Designing a nanobody against an ABM domain-containing protein from Chloroflexota

Target sequence: MAIRLIVHLQALPGKQEEMVDAYRKRVKEVRSEPGCIDFRAFQDIENPDQIVLIEGWESQESLTVHGSVPKDPSATDPQSLRTAVGHERYEYE

Starting nanobody, numbered sequentially along the chain: QVQLQESGGGLVQAGGSLRLSCAASGSVISIAEVTWYRQAPGKQREWVATMTSSGKINYASSVEGRFTLSRDNAKNTVYLQMNSLKPEDTAVYYCNLWVFYWLYWGQGTQVTVSS

Here is the predicted structure of the unmutated complex.
């Protein structure tokens, strides 16, 4: 059972550009992870402080492994740039 | 399966306070990302506040300074303290848990603020 995640993110004040730049790199890194079907980021046309991540994962196991990857201490903390304002999860074939 | 139970809603006068609770059936609050939303009749659901698993908290600008999100890991419960309530805060309030990429929703609790 594959998993669709949709994650709604809001940039913290003044962090829009830095958030977008960080996600340009992040999407490429995540796409190379085992079990990642797709990982894309979309900026809201009407509200450019918002991005939506649309993710596809082969299984819950692949997601669990993804969440267990050690944080890179040299990378900018995503929580310093944005907050999650919505989460969606669906199972599909 | 985690179950969520929201409570603490009700009718209150403008300027008053309420504390909403979101109690989880499993010991998951300490590792969850907790989000509160509200939805007024005929309106889109609005994000209110998020607490990350590490305890960092962010608020929507419409409630910042008036609402305070906190958690009690021993009681496996999250609280939304709502002060200086306004009629525009009238809505059904939902809590949501995001735990290891699993999503759990509460059923909602009604908050009505009279002018």
């Amino acid at each position: 059972m594959a998993i669709r995640l949709i994650v709604h993110l809001q940039a913290l004040p003044g962090k829009q550009e830095e958030m977008v730049d960080a996600y340009r790199k992040r999407v490429k890194e995540v796409r190379s992870e085992p079990g990642c079907i797709d990982f894309r980021a979309f900026q809201d046309i009407e509200n450019p402080d918002q991005i939506v991540l649309i993710e596809g994962w082969e299984s819950q196991e692949s997601l669990t492994v993804h969440g267990s990857v050690p944080k890179d201490p040299s990378a900018t903390d995503p929580q310093s740039l944005r907050t999650a304002v919505g989460h969606e999860r669906y199972e599909y074939e | 399966q985690v179950q969520l139970q929201e409570s603490g809603g009700g009718l209150v006068q403008a300027g008053g306070s309420l504390r909403l609770s979101c109690a989880a059936s499993g010991s998951v609050i300490s590792i969850a990302e907790v989000t509160w939303y509200r939805q007024a009749p005929g309106k889109q659901r609005e994000w209110v506040a998020t607490m990350t698993s590490s305890g960092k908290i962010n608020y929507a600008s419409s409630v910042e300074g008036r609402f305070t999100l906190s958690r009690d890991n021993a009681k496996n419960t999250v609280y939304l303290q709502m002060n200086s309530l306004k009629p525009e805060d009238t809505a059904v309030y939902y809590c949501n848990l995001w735990v290891f990429y699993w999503l759990y929703w509460g059923q909602g609790t009604q908050v009505t603020v009279s002018s």

All structures are computed, and every verdict on binding is a prediction from the modelled interface, not a measurement.

What do F100D and L103N, both in the nanobody's CDR3, do to the starting design? The modelled interface improves, and this variant becomes the parent sequence for the next round. Leu103 rested against target His87 and Glu88, whereas Asn103 hydrogen-bonds to the His87 backbone. Asp100 keeps the backbone hydrogen bond that Phe100 made to target Gln60. Elsewhere, binder Trp98 gains a hydrogen bond to His87 and binder Trp102 leaves Gln60. A small polar side chain may suit the exposed backbone of the target strand, though either mutation could be responsible.

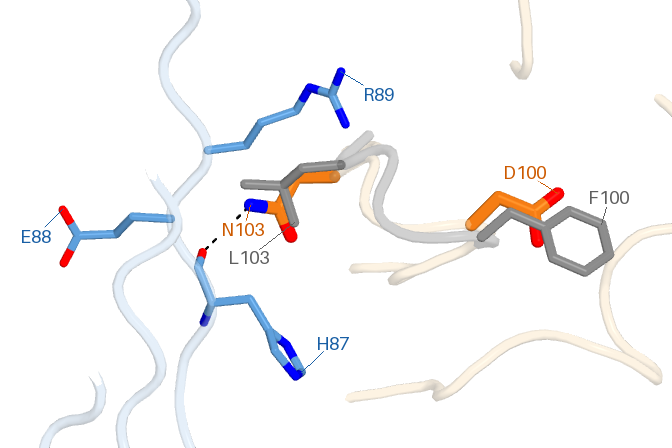
L103N and F100D near target His87, Glu88 and Arg89, with old side chains gray, new ones orange and target residues blue. Here and below, any dashes link polar atoms that lie close in one sampled model; the discussion ignores those that don't recur across predictions.

What happens with E33F in CDR1, plus T52N and N58R in CDR2? Predicted affinity is far lower, and no reliable pose emerges. In the parent sequence, Glu33 hydrogen-bonds to target His87, Thr52 to target Gln79, and Asn58 lies against target Thr83. Phenylalanine cannot make the glutamate's bond and arginine may crowd Thr83, but the causes cannot be separated.

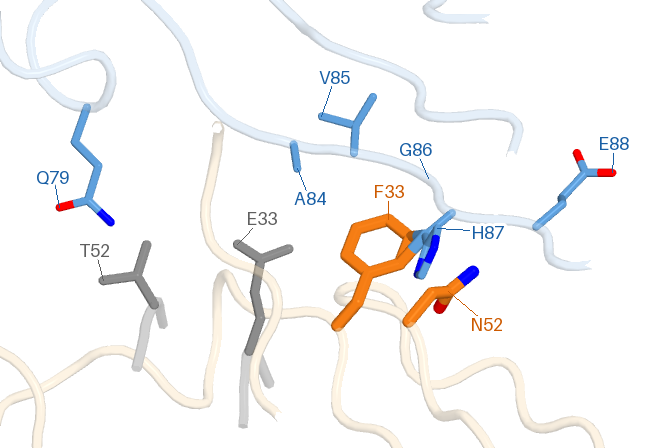
E33F and T52N, with target Gln79 and Ala84 to Glu88.

How do the CDR3 mutations W98Y and Y101Q fare? They score far below the parent sequence, with no dependable placement on the target. Trp98 covered target Leu5, His87 and Arg89. Tyr101 lay against target Leu5, Leu63 and Gly67 and hydrogen-bonded to the Gly67 backbone. Shrinking both probably leaves this partly hydrophobic patch between strands and helix poorly filled.

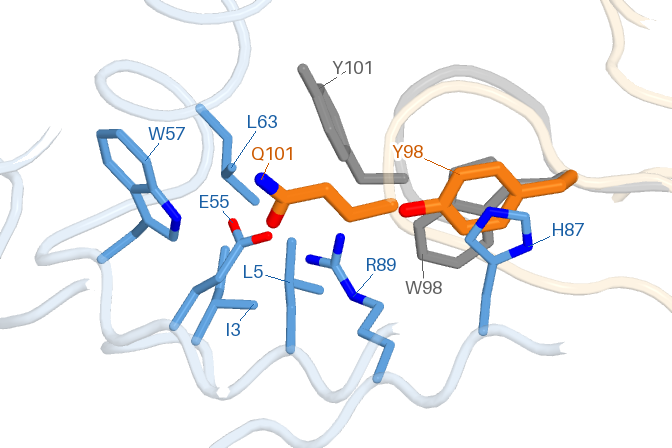
W98Y and Y101Q laid onto the parent pose, near target Leu5, Leu63, His87 and Arg89.

What about A32G in CDR1, with W102R and N103L in CDR3? The predicted effect is negative. Binder position 32 has no stable contact either way. Arg102 lies against target Arg89 as the tryptophan did, but brings positive charges together. Leu103 spreads along target Ala84 to His87 and the nanobody shifts: its Glu33 trades His87 for a salt bridge with target Arg82, and its framework Tyr37 trades the target's Val85 backbone for Thr83. Both repulsion and the shift may contribute.

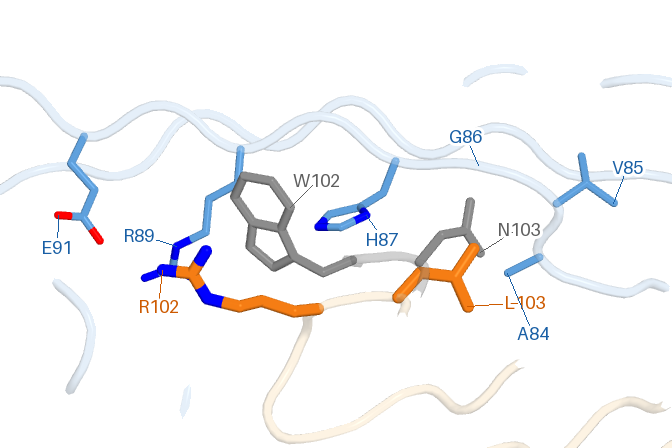
N103L and W102R near target Ala84 to His87 and Arg89, with the old binder laid onto the new pose.

Next, what comes of S54W and N58R in CDR2, with N103Y in CDR3? The modelled interface deteriorates sharply, leaving the pose uncertain. Ser54 hydrogen-bonded to target Gln79, Asn58 touched target Thr83, and Asn103 bonded to the target's His87 backbone. Each replacement is much bulkier, so crowding is a plausible cause.

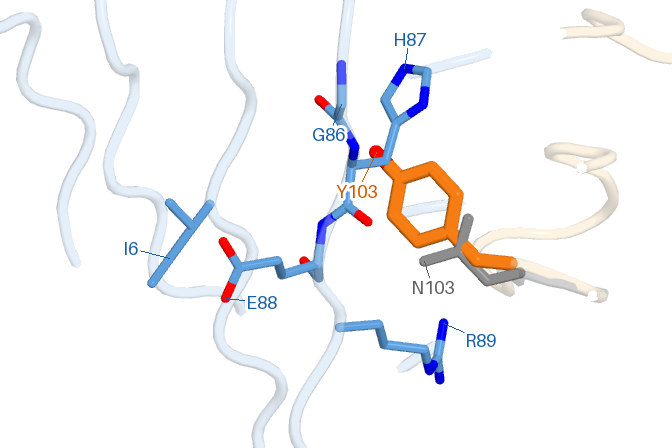
N103Y laid onto the parent pose, beside target Gly86 to Arg89.

How does T52N in CDR2 do alongside Y101L and N103D in CDR3? The set is predicted to diminish binding greatly, and no convincing complex forms. Leucine lacks the hydroxyl with which Tyr101 can reach the target's Gly67 backbone. Aspartate, unlike Asn103, has no amide to donate a hydrogen bond to the target's His87 backbone. These losses could suffice, so little can be concluded about Asn52 near target Gln79.

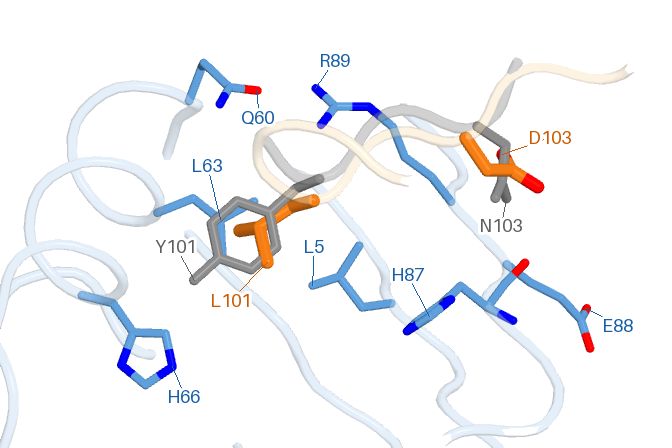
Y101L and N103D laid onto the parent pose, near target Leu5, Leu63, His87 and Arg89.

What is the effect of V99A, W102E and N103L, all in CDR3? Predicted affinity falls steeply. Binder position 99 makes no lasting contact before or after. Glu102 might be expected to pair with target Arg89, where the tryptophan lay, but it only grazes target His87. Leu103 again lies along target Ala84 to His87 in a shifted pose, and binder Glu33 and Tyr37 lose their original hydrogen bonds. A complementary charge seems of little use if it misses its partner.

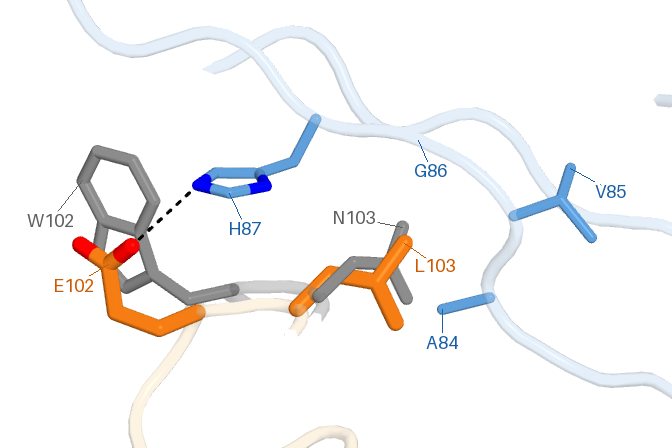
N103L and W102E near target Ala84 to His87, with the old binder laid onto the new pose.

And T52F in CDR2, paired with N103L in CDR3? This variant scores far below the parent sequence and has no trustworthy pose. Thr52 hydrogen-bonded to target Gln79, and Asn103 to the target's His87 backbone. Neither new side chain can hydrogen-bond, which suggests that hydrophobic bulk is a poor substitute at these polar sites.

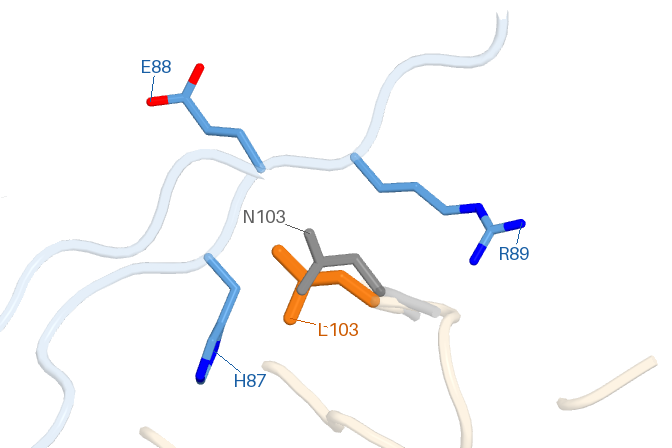
N103L laid onto the parent pose, beside target His87, Glu88 and Arg89.

What do D100H, W102Y and N103L do together in CDR3? The predicted effect is strongly negative. His100 touches target Gly67 in place of the aspartate's backbone bond to target Gln60, while Tyr102 stays against target Arg89. Leu103 lies along target Ala84 to His87, and the nanobody shifts as in rounds 4 and 7. That makes Leu103 the common suspect, although the starting design carried it, so its effect probably depends on its neighbours.

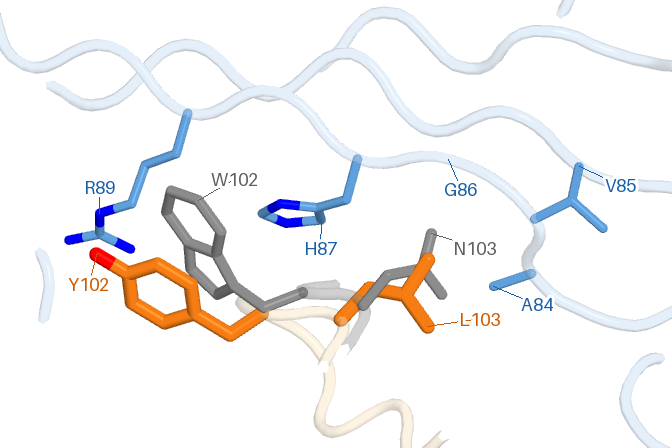
N103L and W102Y near target Ala84 to His87 and Arg89, with the old binder laid onto the new pose.

What if leucine goes into both CDR1 and CDR3, as E33L and Y101L? The modelled interface deteriorates greatly, and the nanobody finds no reliable position. The side-chain hydrogen bonds from Glu33 to target His87 and from Tyr101 to the target's Gly67 backbone both become impossible. Leucine could still meet target Leu5 and Leu63, but that prospect apparently does not compensate.

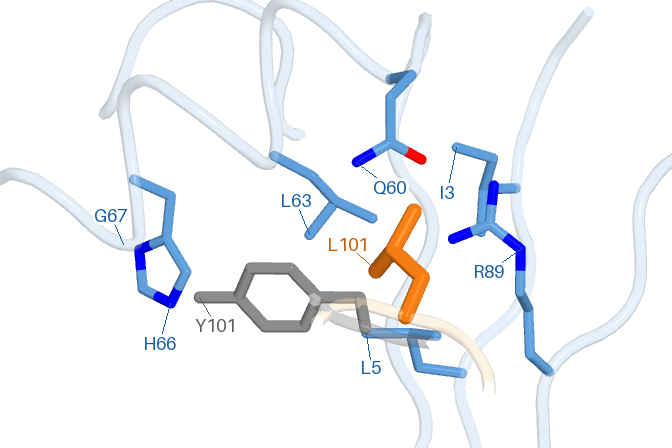
Y101L laid onto the parent pose, near target Leu5, Leu63, Gly67 and Arg89.

How does T52N in CDR2 fare with W102H in CDR3? The pair is predicted to boost binding and joins the parent sequence. Asn52 keeps a hydrogen bond to target Gln79, and nearby binder Lys56 gains one to that residue's backbone. His102 lies against target Arg89 like the tryptophan, and also hydrogen-bonds to it, as a neutral histidine can by accepting from arginine. Neither mutation is isolated, but Asn52 is evidently tolerated, which points to its companions in rounds 2 and 6.

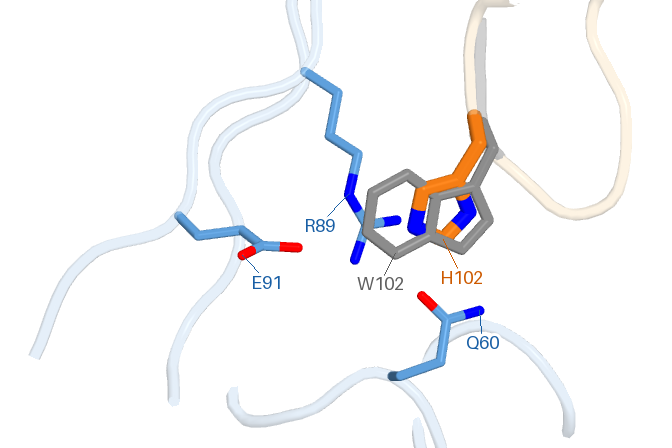
W102H, with target Gln60, Arg89 and Glu91.

What follows from E33N, N58H and N103S, one in each CDR? Predicted affinity is much lower, with no credible pose. The parent residues contact target His87, Thr83 and the His87 backbone, respectively. All the replacements are polar, but Asn33 and Ser103 are shorter and may fall short of their partners, while His58 adds bulk.

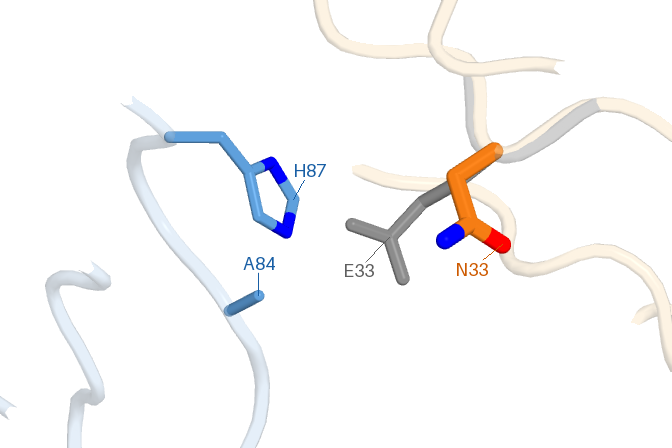
E33N laid onto the parent pose, near target Ala84 and His87.

What about E33D in CDR1 with T50N in CDR2? The variant scores below the parent sequence. Asp33 keeps the charge but only brushes target His87, and binder Trp98 also loses its hydrogen bond there. Asn50 bonds to target Thr83, whereas the threonine bonded to the target's Ala84 backbone. Glutamate's extra carbon probably supplies needed reach.

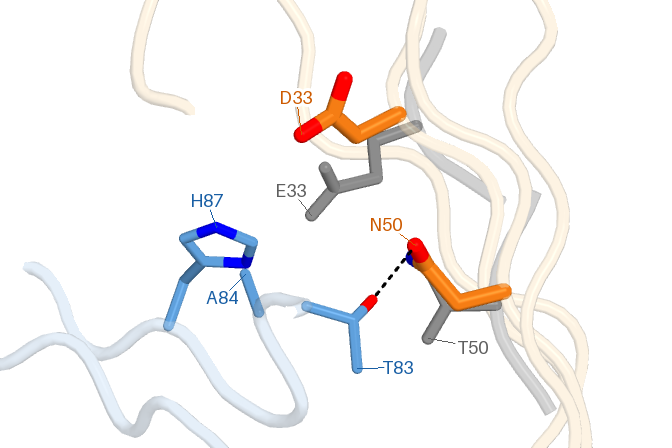
T50N and E33D, with target Thr83, Ala84 and His87.

How do E33R in CDR1 and W98Y and D100G in CDR3 turn out? They are predicted to diminish binding severely, and the pose is unresolved. Glu33 and Trp98 both hydrogen-bonded to target His87; one now has its charge reversed and the other a smaller ring. Asp100 had only faint contact with target Gln60, Thr64 and Arg89, though glycine could loosen the loop. Disruption around His87 seems the likelier cause.

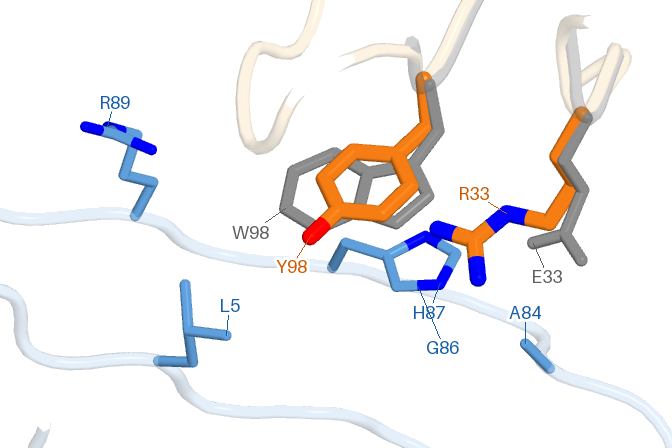
W98Y and E33R laid onto the parent pose, near target Leu5, His87 and Arg89.

What happens when CDR2 takes T50P, S53L and N58S? The modelled interface improves, and all three are carried forward. Pro50 gives up the threonine's bond to the target's Ala84 backbone and nestles against target Thr83 and Val85. Ser53 had no stable contact, but Leu53 lies on target Gln79 and bonds to it through its own backbone. Ser58 adds a hydrogen bond to Thr83. Binder Asn52 gains a bond to the Gln79 backbone as binder Lys56 loses one, and framework Trp47 moves from Thr83 to target Gln10. The loop seems to fit more closely, though credit cannot be divided.

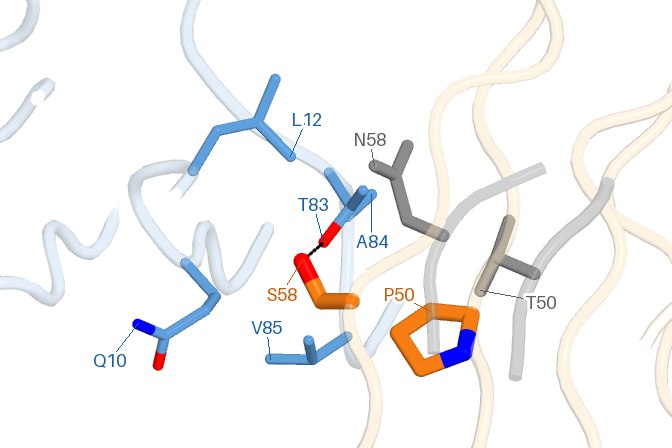
N58S and T50P, with target Gln10, Leu12 and Thr83 to Val85.

What do I57E in CDR2 and Y101E in CDR3 bring? Predicted affinity is lower. Binder position 57 only skims target Leu12 and Thr83 in either form. Glu101 hydrogen-bonds to target Gln60 and keeps contact with Leu63 and Arg89, but loses target Leu5 and the Gly67 backbone. Binder Trp98 also leaves Leu5, so uncovering that hydrophobic residue may outweigh the new bond.

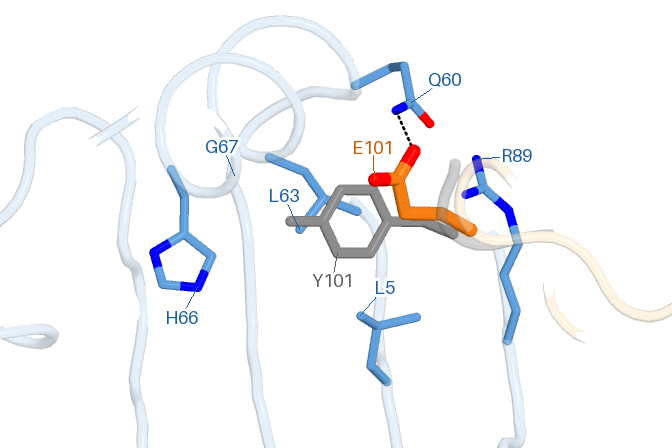
Y101E, with target Leu5, Gln60, Leu63, Gly67 and Arg89.

How about N52D in CDR2 with Y101Q in CDR3? The predicted effect is negative and large. Asn52 bonded to target Gln79 and to the backbones of Gln79 and Arg82; Asp52 merely grazes Arg82, probably because it cannot donate to backbone carbonyls. Binder Leu53 loses its Gln79 bond too, although binder Lys56 regains one. Gln101 reaches target Gln60 and still touches Leu63, but gives up Leu5, Gly67 and Arg89.

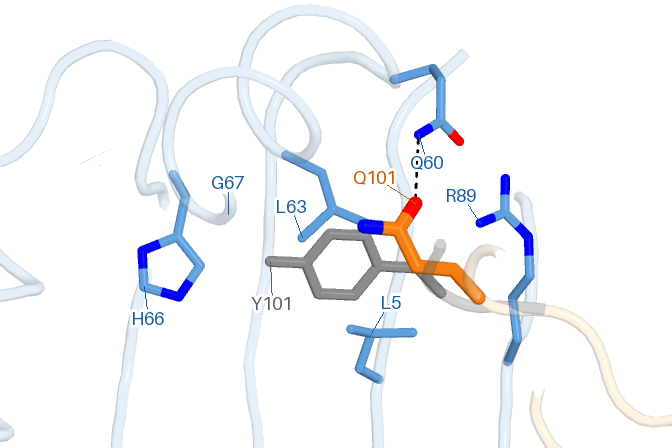
Y101Q, with target Leu5, Gln60, Leu63, Gly67 and Arg89.

What results from W98F and Y101T in CDR3? The modelled interface deteriorates. Phe98 still rests on target His87 but lacks tryptophan's ring NH to bond with it. Thr101 hydrogen-bonds to target Gln60 and Arg89 while losing the Gly67 backbone. Neither reaches target Leu5, again suggesting that new polar contacts do not replace aromatic coverage.

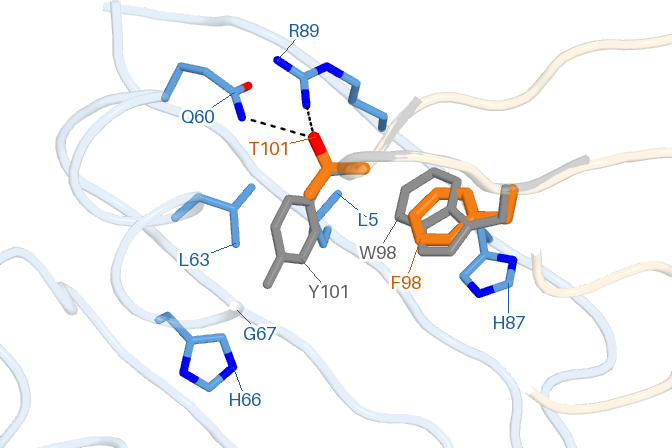
Y101T and W98F, with target Leu5, Gln60, Leu63, His87 and Arg89.

And W98T, D100N and Y101L in CDR3? They score far below the parent sequence, without a dependable pose. Asp100 was only loosely near target Gln60 and Thr64, so the likelier cause is removing both aromatic side chains from target Leu5, along with their bonds to target His87 and Gly67.

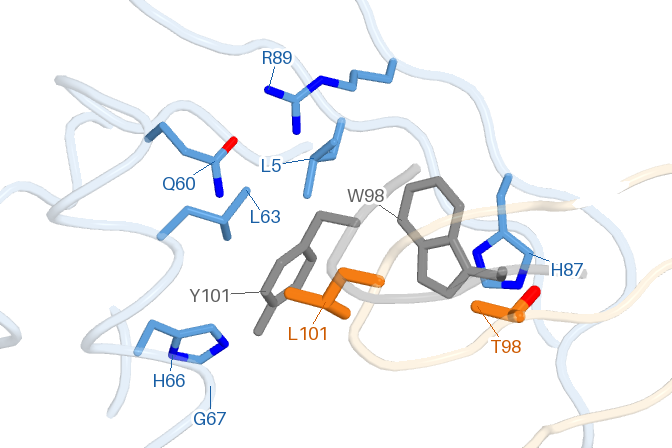
Y101L and W98T laid onto the parent pose, near target Leu5, Leu63, Gly67 and His87.

Which design is best overall? The one from round 15, carrying T50P, T52N, S53L, N58S, F100D, W102H and L103N. Its predicted affinity is far higher than the starting design's, and its interface is modelled with confidence.

Final sequence: QVQLQESGGGLVQAGGSLRLSCAASGSVISIAEVTWYRQAPGKQREWVAPMNLSGKISYASSVEGRFTLSRDNAKNTVYLQMNSLKPEDTAVYYCNLWVDYHNYWGQGTQVTVSS

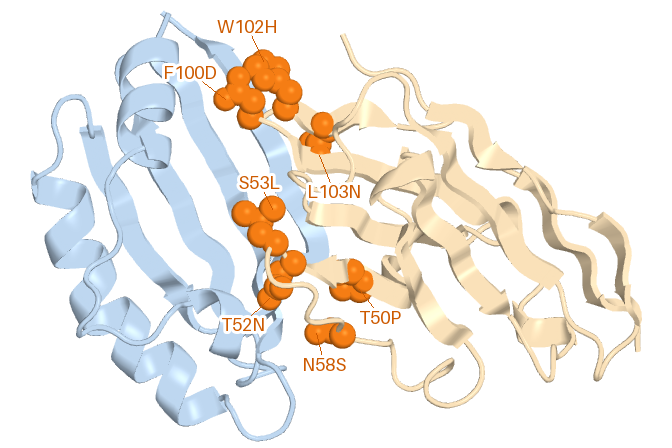
The final complex, with the target pale blue, the binder pale orange and side chains that differ from the start as orange spheres.

What does this target want from a binder? The predictions favor large aromatics that can also hydrogen-bond: binder Trp98 over target Leu5 and His87, and binder Tyr101 over target Leu5 and Leu63, reaching the Gly67 backbone. Along the target strand from Arg82 to Arg89, they favor polar groups of the proper length. Binder Glu33 spans Arg82 and His87, Asn103 and Tyr37 bond to the strand's backbone, and His102 rests on Arg89. In CDR2, they favor compact Pro50 and Ser58 against target Thr83, with an amide at 52 and Leu53 engaging target Gln79.

They disfavor smaller residues at binder positions 98 and 101, a shorter, hydrophobic or positive residue at 33, aspartate or phenylalanine at 52, bulk at 58, charge at 102, and replacing Asn103. Because mutations always came in groups, each of these preferences is an inference.